Designing a nanobody against a Leeuwenhoekiella transcriptional regulator

The target is a transcriptional regulator from Leeuwenhoekiella, possibly a single domain of it. Its binding site combines helices and loops, with charged, polar and hydrophobic residues. The binder is a nanobody, with three recognition loops, CDR1 to CDR3, on a supporting framework.

Target sequence: MKAPSKKPNLSPYERYLLSALAYGVPVGKLPVILEFYSIEANSIGIVDKHLRSLRKKFNCKTNTQLVYELRNRVVALDLEGIGLRTLGFENPE

Starting nanobody: QVQLVESGGGLVQAEGSLRLSCLVSGDISTVYIMGWYRQAPGKQREFVARITNKGIENYADSVRGRFTISKDNSKKTLYLQMGSLQPEDTAVYYCRLASDNIYWGQGTQVTVSS

Here is the predicted structure of the unmutated complex.
Amino acid sequence: MKAPSKKPNLSPYERYLLSALAYGVPVGKLPVILEFYSIEANSIGIVDKHLRSLRKKFNCKTNTQLVYELRNRVVALDLEGIGLRTLGFENPE
Amino acid sequence: QVQLVESGGGLVQAEGSLRLSCLVSGDISTVYIMGWYRQAPGKQREFVARITNKGIENYADSVRGRFTISKDNSKKTLYLQMGSLQPEDTAVYYCRLASDNIYWGQGTQVTVSS
Repeated sequence: MKAPSKKPNLSPYERYLLSALAYGVPVGKLPVILEFYSIEANSIGIVDKHLRSLRKKFNCKTNTQLVYELRNRVVALDLEGIGLRTLGFENPE
Repeated sequence: QVQLVESGGGLVQAEGSLRLSCLVSGDISTVYIMGWYRQAPGKQREFVARITNKGIENYADSVRGRFTISKDNSKKTLYLQMGSLQPEDTAVYYCRLASDNIYWGQGTQVTVSS
């Protein structure tokens, strides 16, 4: 039986990107999440670069795979305080 | 596209007050965060205050209790009411809007004399 492999630590930037994706936040709204959590370097171009780097770091081809592989590192986000609960995250029921 | 234009800067005596305005033009998404940053000569730009669509306000410790951020959606204008001003508040103040893109204004100079 093999011991679990080590996985790299996540920076705060990476942790908020991962967590936002896990909550279903569209990539285009990731800058708003980062702004709320005081991560200033958050333009969409910079976000895209970080997402690509994160996928390579964990050998994932898609953001969906990335979220699945790192699901135990997702942290809670205050989507209500940011105002994102009123945009496209409605209960499908 | 979004454009931000600051106004209301100027020279003011210590302990005085000043109100900055930031006029937003163009179409923005329904979810965004607006805020104020400042940069003193020779220093890095620093956060001052921000406000969300839901009215959640955050302030830098150095300005808490002295500055108040607000917005008027009908006028598409963000405000920064600055009270109890001190010489260390001297800086260029920038309006910032974060949404699907990041937008900055050109800045307005605030100078506080002792």

All structures and outcomes here come from computer prediction, not from experiment. Residues are numbered sequentially along each chain rather than by an antibody scheme, and mutations are always in the nanobody. Each mutant is built on and compared with the current lead, initially the starting design.

Problem: In CDR1, Val31 packs against the target's Leu84 and hydrogen-bonds through its backbone to the target's Lys29. Ile56 in CDR2 rests on the target's Gly81, while Asn101 in CDR3 has no stable partner. What does Val31→Asp + Ile56→Arg + Asn101→Asp do?

Solution: The mutant comes out behind in the prediction, with no reliable binding position. A charge may be unwelcome beside the target's hydrophobic Leu84, though any of the mutations could be responsible.

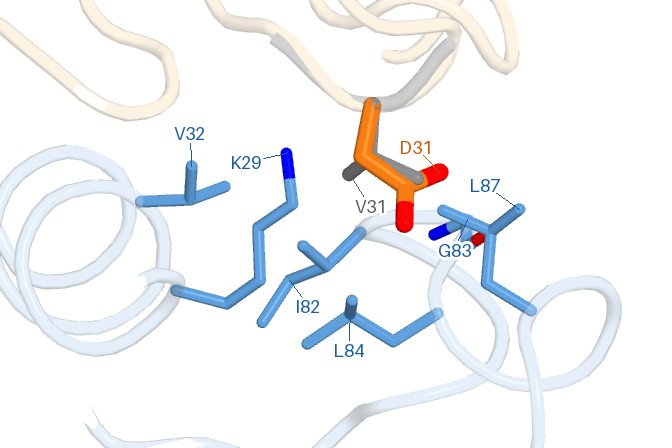
Val31→Asp near the target's Lys29, Val32 and Leu84, with the old side chain gray, the new one orange and target residues blue. These views use one predicted model apiece and draw its polar contacts as dashes; some don't hold up in repeat predictions, and the text doesn't count them.

Problem: Glu57 in CDR2 makes no lasting contact with the target. How does Val31→Asp + Glu57→Thr fare?

Solution: The modelled interaction gets weaker, and the nanobody's placement is again uncertain. Asp31 is common to both mutants, which strengthens the suspicion that this spot prefers a nonpolar side chain.

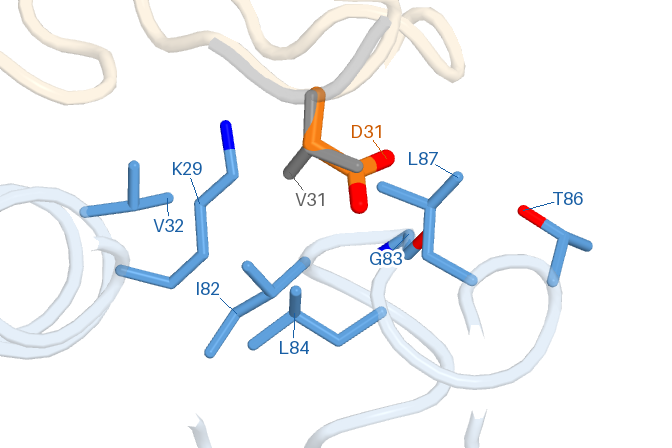
Val31→Asp with the target's Lys29, Ile82 and Leu84.

Problem: Arg96 in CDR3 forms a salt bridge with the target's Glu35 and a hydrogen bond to its Glu40 backbone. With Ile56 still against the target's Gly81, what follows from Ile56→Gln + Arg96→Glu?

Solution: This mutant is predicted to bind more weakly, and no dependable complex emerges. Glu96 would face another negative charge, so repulsion is a likely cause, although Gln56 may contribute.

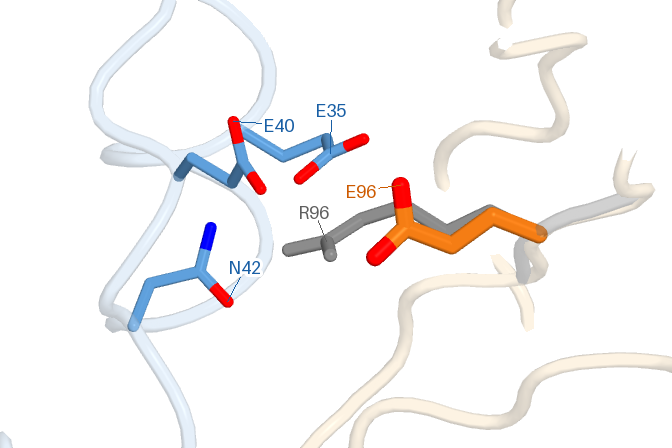
Arg96→Glu with the target's Glu35, Glu40 and Asn42.

Problem: Ser99 in CDR3 only grazes the target's Gly28, Pro31 and Val32, and Val31 lies against its Leu84. What is the effect of Val31→Trp + Ser99→Trp?

Solution: The pair is computed to be unfavorable, leaving the binding position unresolved. Tryptophan is the largest side chain and may crowd either spot.

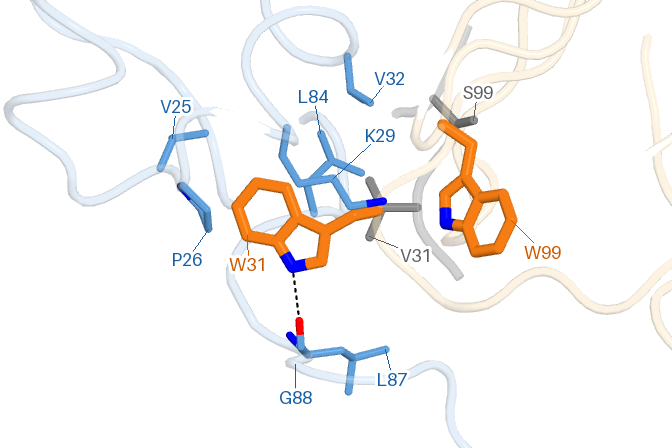
Val31→Trp + Ser99→Trp near the target's Lys29, Val32 and Leu84.

Problem: Ala98 in CDR3 packs against the target's Glu35, and Ile56 against its Gly81. How does Ile56→Lys + Ala98→Val compare?

Solution: It comes out ahead in the prediction and becomes the current lead. Lys56 lies against the target's Phe36 and forms a salt bridge with its Asp78. Val98 keeps the Glu35 contact, and the nanobody's Tyr32 gains packing with the target's Val32. Lysine plausibly suits the spot because its carbon chain can cover a ring while its tip reaches an acid. Arginine did not help in different company, however, and Val98 may share the credit.

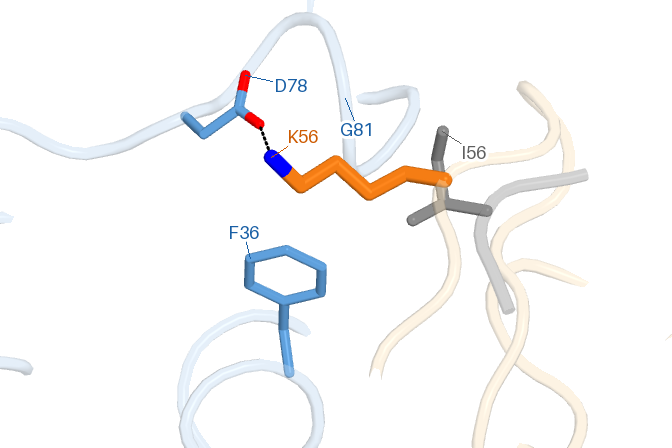
Ile56→Lys with the target's Phe36, Asp78 and Gly81.

Problem: Arg50 in CDR2 packs on the target's Phe36 and hydrogen-bonds to its Ser38 and the backbone of its Glu35 and Phe36. Asp100 in CDR3 pairs with the target's Lys29. What happens with Arg50→Lys + Asp100→Gly?

Solution: The modelled interaction gets much weaker, with no trustworthy arrangement of the chains. Lysine keeps the charge but lacks arginine's broad, flat array of hydrogen-bond donors, which may matter here. Gly100 also gives up a salt bridge.

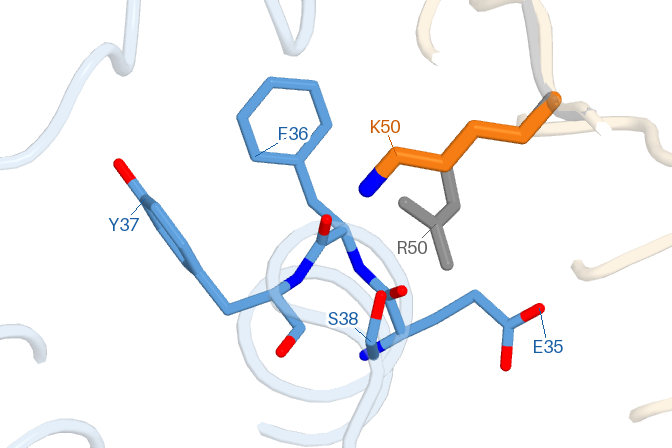
Arg50→Lys with the target's Glu35, Phe36 and Ser38.

Problem: Asn53 in CDR2 brushes the target's Ile82 and Gly83, while Lys56 and Asp100 bridge to its Asp78 and Lys29, respectively. Where does Asn53→Ser + Lys56→Ile + Asp100→Tyr land?

Solution: It falls far behind in the prediction and cannot be placed reliably. Neither isoleucine nor tyrosine can keep those salt bridges, and losing them together is a plausible cause.

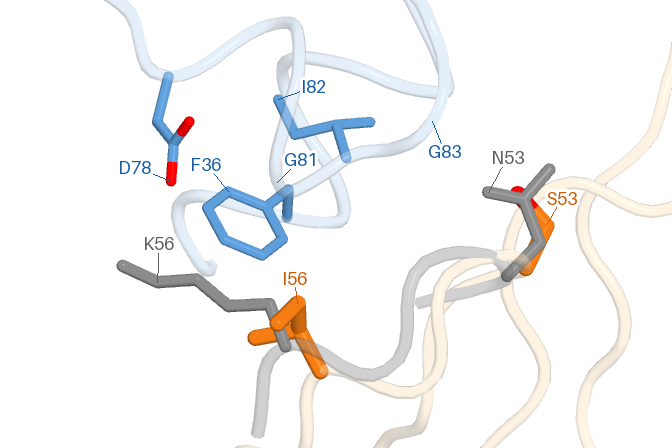
Lys56→Ile + Asn53→Ser with the target's Phe36, Asp78, Ile82 and Gly83.

Problem: The nanobody's Ile33, in CDR1, packs against the target's Val32, Glu35 and Phe36. Arg50 and Arg96 also engage that Glu35. What comes of Ile33→Leu + Arg50→Ala + Arg96→Leu?

Solution: The mutant is predicted to bind far more weakly, without a settled position. Removing both arginines probably deprives the target's Glu35 region of polar partners, and the effect of Leu33 cannot be separated out.

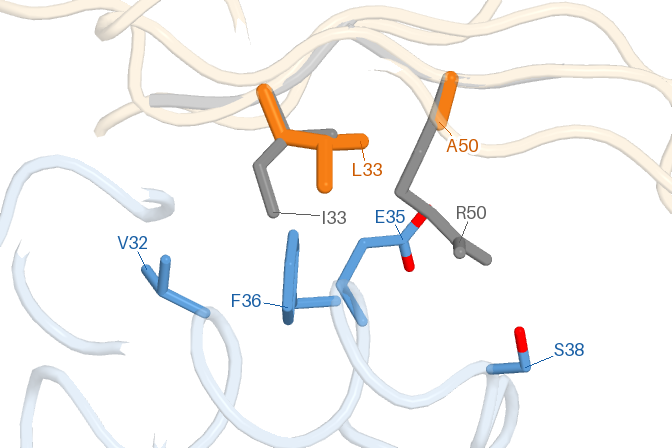
Ile33→Leu + Arg50→Ala with the target's Val32, Glu35, Phe36 and Ser38.

Problem: Thr52 in CDR2 sits against the target's Phe36, Gly81 and Ile82, hydrogen-bonding to the Gly81 backbone. The nanobody's Asn58 just reaches that Phe36. How does Thr52→Asp + Asn58→Gly perform?

Solution: This combination is computed to be strongly unfavorable and yields no convincing complex. Aspartate would put a charge among nonpolar groups and normally cannot donate a hydrogen bond, while glycine may loosen the loop.

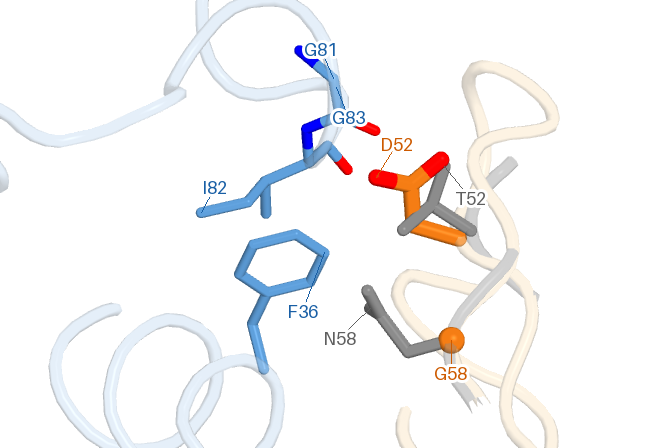
Thr52→Asp + Asn58→Gly with the target's Phe36, Gly81 and Ile82.

Problem: Val98 lies against the target's Glu35, and Thr52 is bonded to its Gly81. What does Thr52→Ile + Val98→Pro bring?

Solution: Predicted binding is much weaker, and the placement remains unclear. Isoleucine is branched like threonine but is larger and has no hydroxyl, so it may fit poorly. Proline could also distort CDR3.

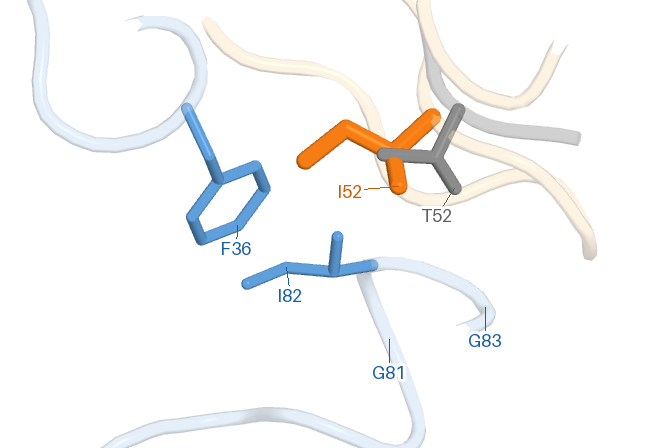
Thr52→Ile with the target's Phe36, Gly81 and Ile82.

Problem: Lys54 in CDR2 rests on the target's Gly83, with Thr52 and Val98 placed as before. What about Thr52→Tyr + Lys54→Ser + Val98→Trp?

Solution: The prediction puts it far behind, with no well-defined binding position. Large rings replace compact side chains that already touch the target, so crowding seems likely.

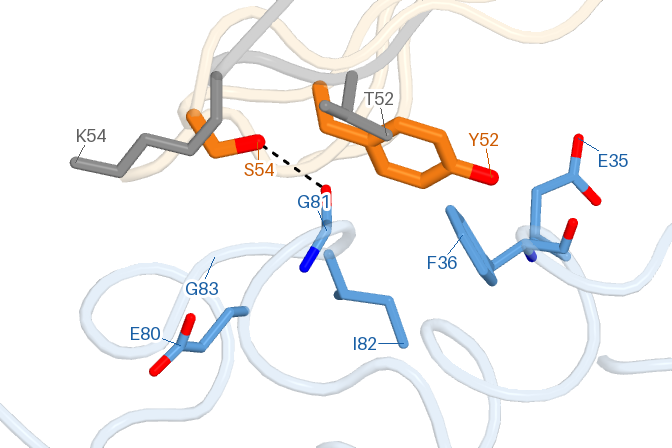
Thr52→Tyr + Lys54→Ser with the target's Phe36, Gly81, Ile82 and Gly83.

Problem: Lys54 still touches the target's Gly83, and Arg96 packs and pairs with its Glu35. How does Lys54→Ala + Arg96→Lys turn out?

Solution: The mutant is predicted to bind more tightly and takes over as the current lead. Ala54 packs on the target's Gly81, and Lys96 preserves the salt bridge. The nanobody's Tyr32 and Ile102 pick up the target's Leu87 and Asn42, respectively. Position 96 seems to need a positive charge rather than arginine specifically, and alanine may nestle more easily against the glycine. Neither mutation alone can claim the gain.

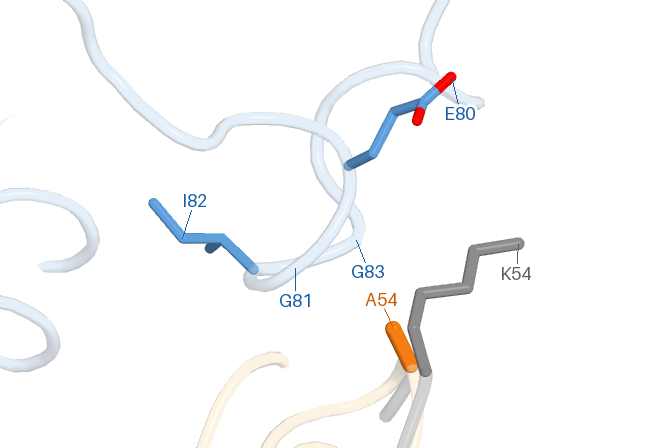
Lys54→Ala with the target's Glu80, Gly81, Ile82 and Gly83.

Problem: In the current lead, Ser29 and Val31 of CDR1 no longer hold steady contacts, while Asp100 bridges to the target's Lys29. What results from Ser29→Asp + Val31→Phe + Asp100→Thr?

Solution: The modelled interaction gets stronger, making this the current lead, and the nanobody shifts on the target. Asp29 takes over the salt bridge to Lys29. Phe31 packs against the target's Lys29, Val32, Ile82, Gly83 and Leu84, and Thr100 hydrogen-bonds to its Gly28 backbone. Val98 gains the target's Pro31 and Ile102 its Ser43, while Tyr32 leaves the target's Lys29, Val32 and Leu84. A phenyl ring probably fills this largely hydrophobic patch without tryptophan's bulk, though the credit belongs to the whole set.

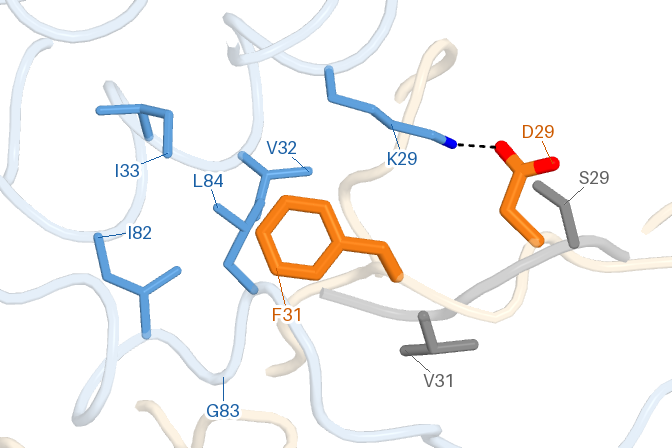
Val31→Phe + Ser29→Asp with the target's Lys29, Val32, Ile82 and Leu84.

Problem: Thr30 in CDR1 shares a backbone-to-backbone hydrogen bond with the target's Gly88, and Thr52 packs on its Phe36, Gly81 and Ile82. What changes with Thr30→Ser + Thr52→Ser?

Solution: The mutant is computed to be unfavorable. Ser30 loses steady contact. Ser52 keeps the hydrogen bond and touches Phe36, but stops packing on Gly81 and Ile82. Phe31 trades the target's Gly83 for Leu87, and Arg50 gains a salt bridge to its Glu35, evidently without compensating. Threonine's methyl group likely helps fill space at 52 and may steady the loop at 30.

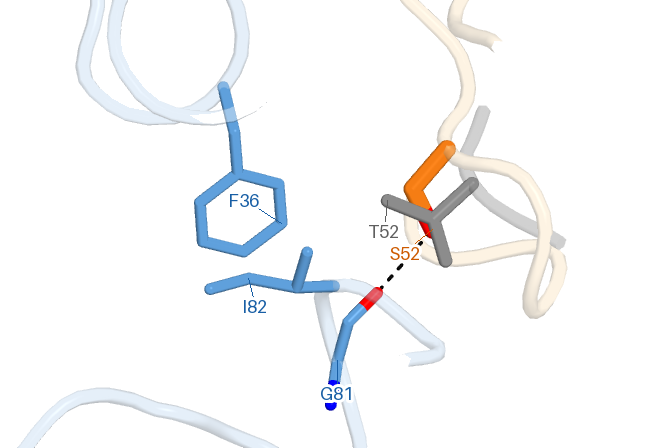
Thr52→Ser with the target's Phe36, Gly81 and Ile82.

Problem: Phe31 covers the patch around the target's Leu84. Asn53 now packs on the target's Gly83, Thr86 and Leu87 and bonds to the Thr86 backbone, while Thr100 bonds to its Gly28. How does Phe31→Asp + Asn53→Ser + Thr100→Asp fare?

Solution: It is predicted to bind much more weakly. Asp31 touches the target's Lys29 and Leu84, with a backbone hydrogen bond to the former, but loses Val32, Ile82 and Gly83. Ser53 and Asp100 only skim the surface, and Thr52 stops packing on the target's Gly81. Lost hydrophobic coverage and lost hydrogen bonds probably both contribute.

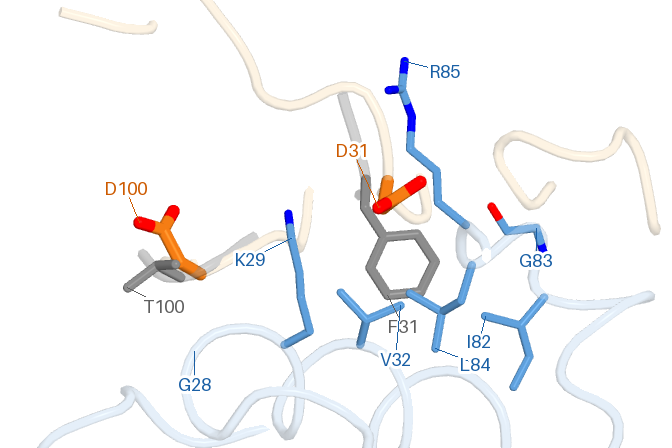
Phe31→Asp + Thr100→Asp with the target's Gly28, Lys29, Val32 and Leu84.

Problem: Tyr32 now packs on the target's Gly88 and Phe89 and bonds to the Phe89 backbone. Arg50 engages the target's Glu35, Phe36 and Ser38, and Thr100 its Gly28. What does Tyr32→Gln + Arg50→Thr + Thr100→Lys do?

Solution: The modelled interaction becomes far weaker, with no reliable placement. Glutamine gives up aromatic packing, threonine is probably too short to replace arginine, and Lys100 may repel the target's Lys29.

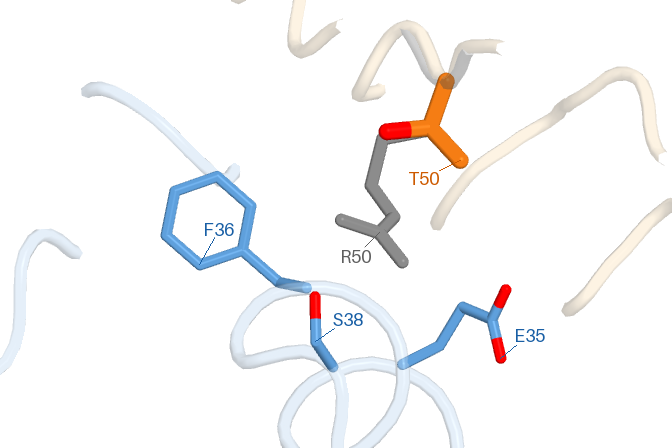
Arg50→Thr with the target's Glu35, Phe36 and Ser38.

The best design overall therefore carries Ser29→Asp + Val31→Phe + Lys54→Ala + Ile56→Lys + Arg96→Lys + Ala98→Val + Asp100→Thr. It comes out far ahead of the start in the prediction, and its modelled interface is moderately confident.

Final nanobody: QVQLVESGGGLVQAEGSLRLSCLVSGDIDTFYIMGWYRQAPGKQREFVARITNAGKENYADSVRGRFTISKDNSKKTLYLQMGSLQPEDTAVYYCKLVSTNIYWGQGTQVTVSS

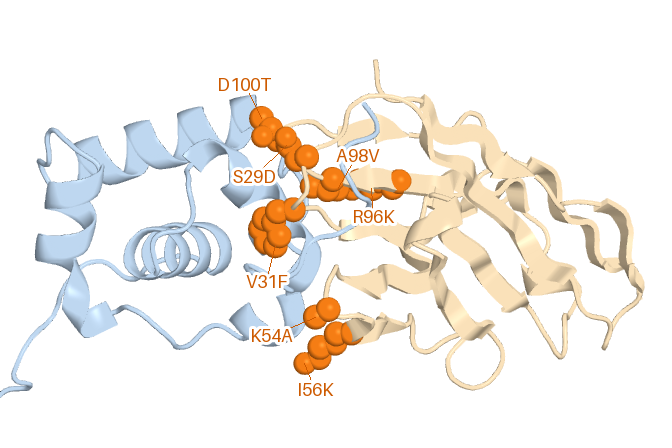
The whole final complex, with the target pale blue, the nanobody pale orange and side chains that differ from the start as orange spheres.

The predictions favor complementary charges on the binder: Lys96 for the target's Glu35, Lys56 for its Asp78 and Asp29 for its Lys29. They favor Phe31 on the patch around the target's Val32, Ile82 and Leu84, with the nanobody's Ile33 and a compact Val98 against the helix bearing Glu35. The target's Phe89 is covered by the nanobody's Tyr32, Ile28, Met34 and nearby framework residues.

Hydrogen bonds complete the modelled interface. Arg50 reaches the target's Ser38 and Glu35 backbone, and the framework's Tyr37 also bonds to Glu35. Thr30, Thr52, Asn53 and Thr100 meet the target's backbone, with a small Ala54 beside its Gly81.

Because mutations were tested in groups, these preferences are inferences. The predictions argue against aspartate or tryptophan at binder position 31, losing the positive charge at 96, replacing Arg50 or Thr52, and placing proline or a large ring at 98.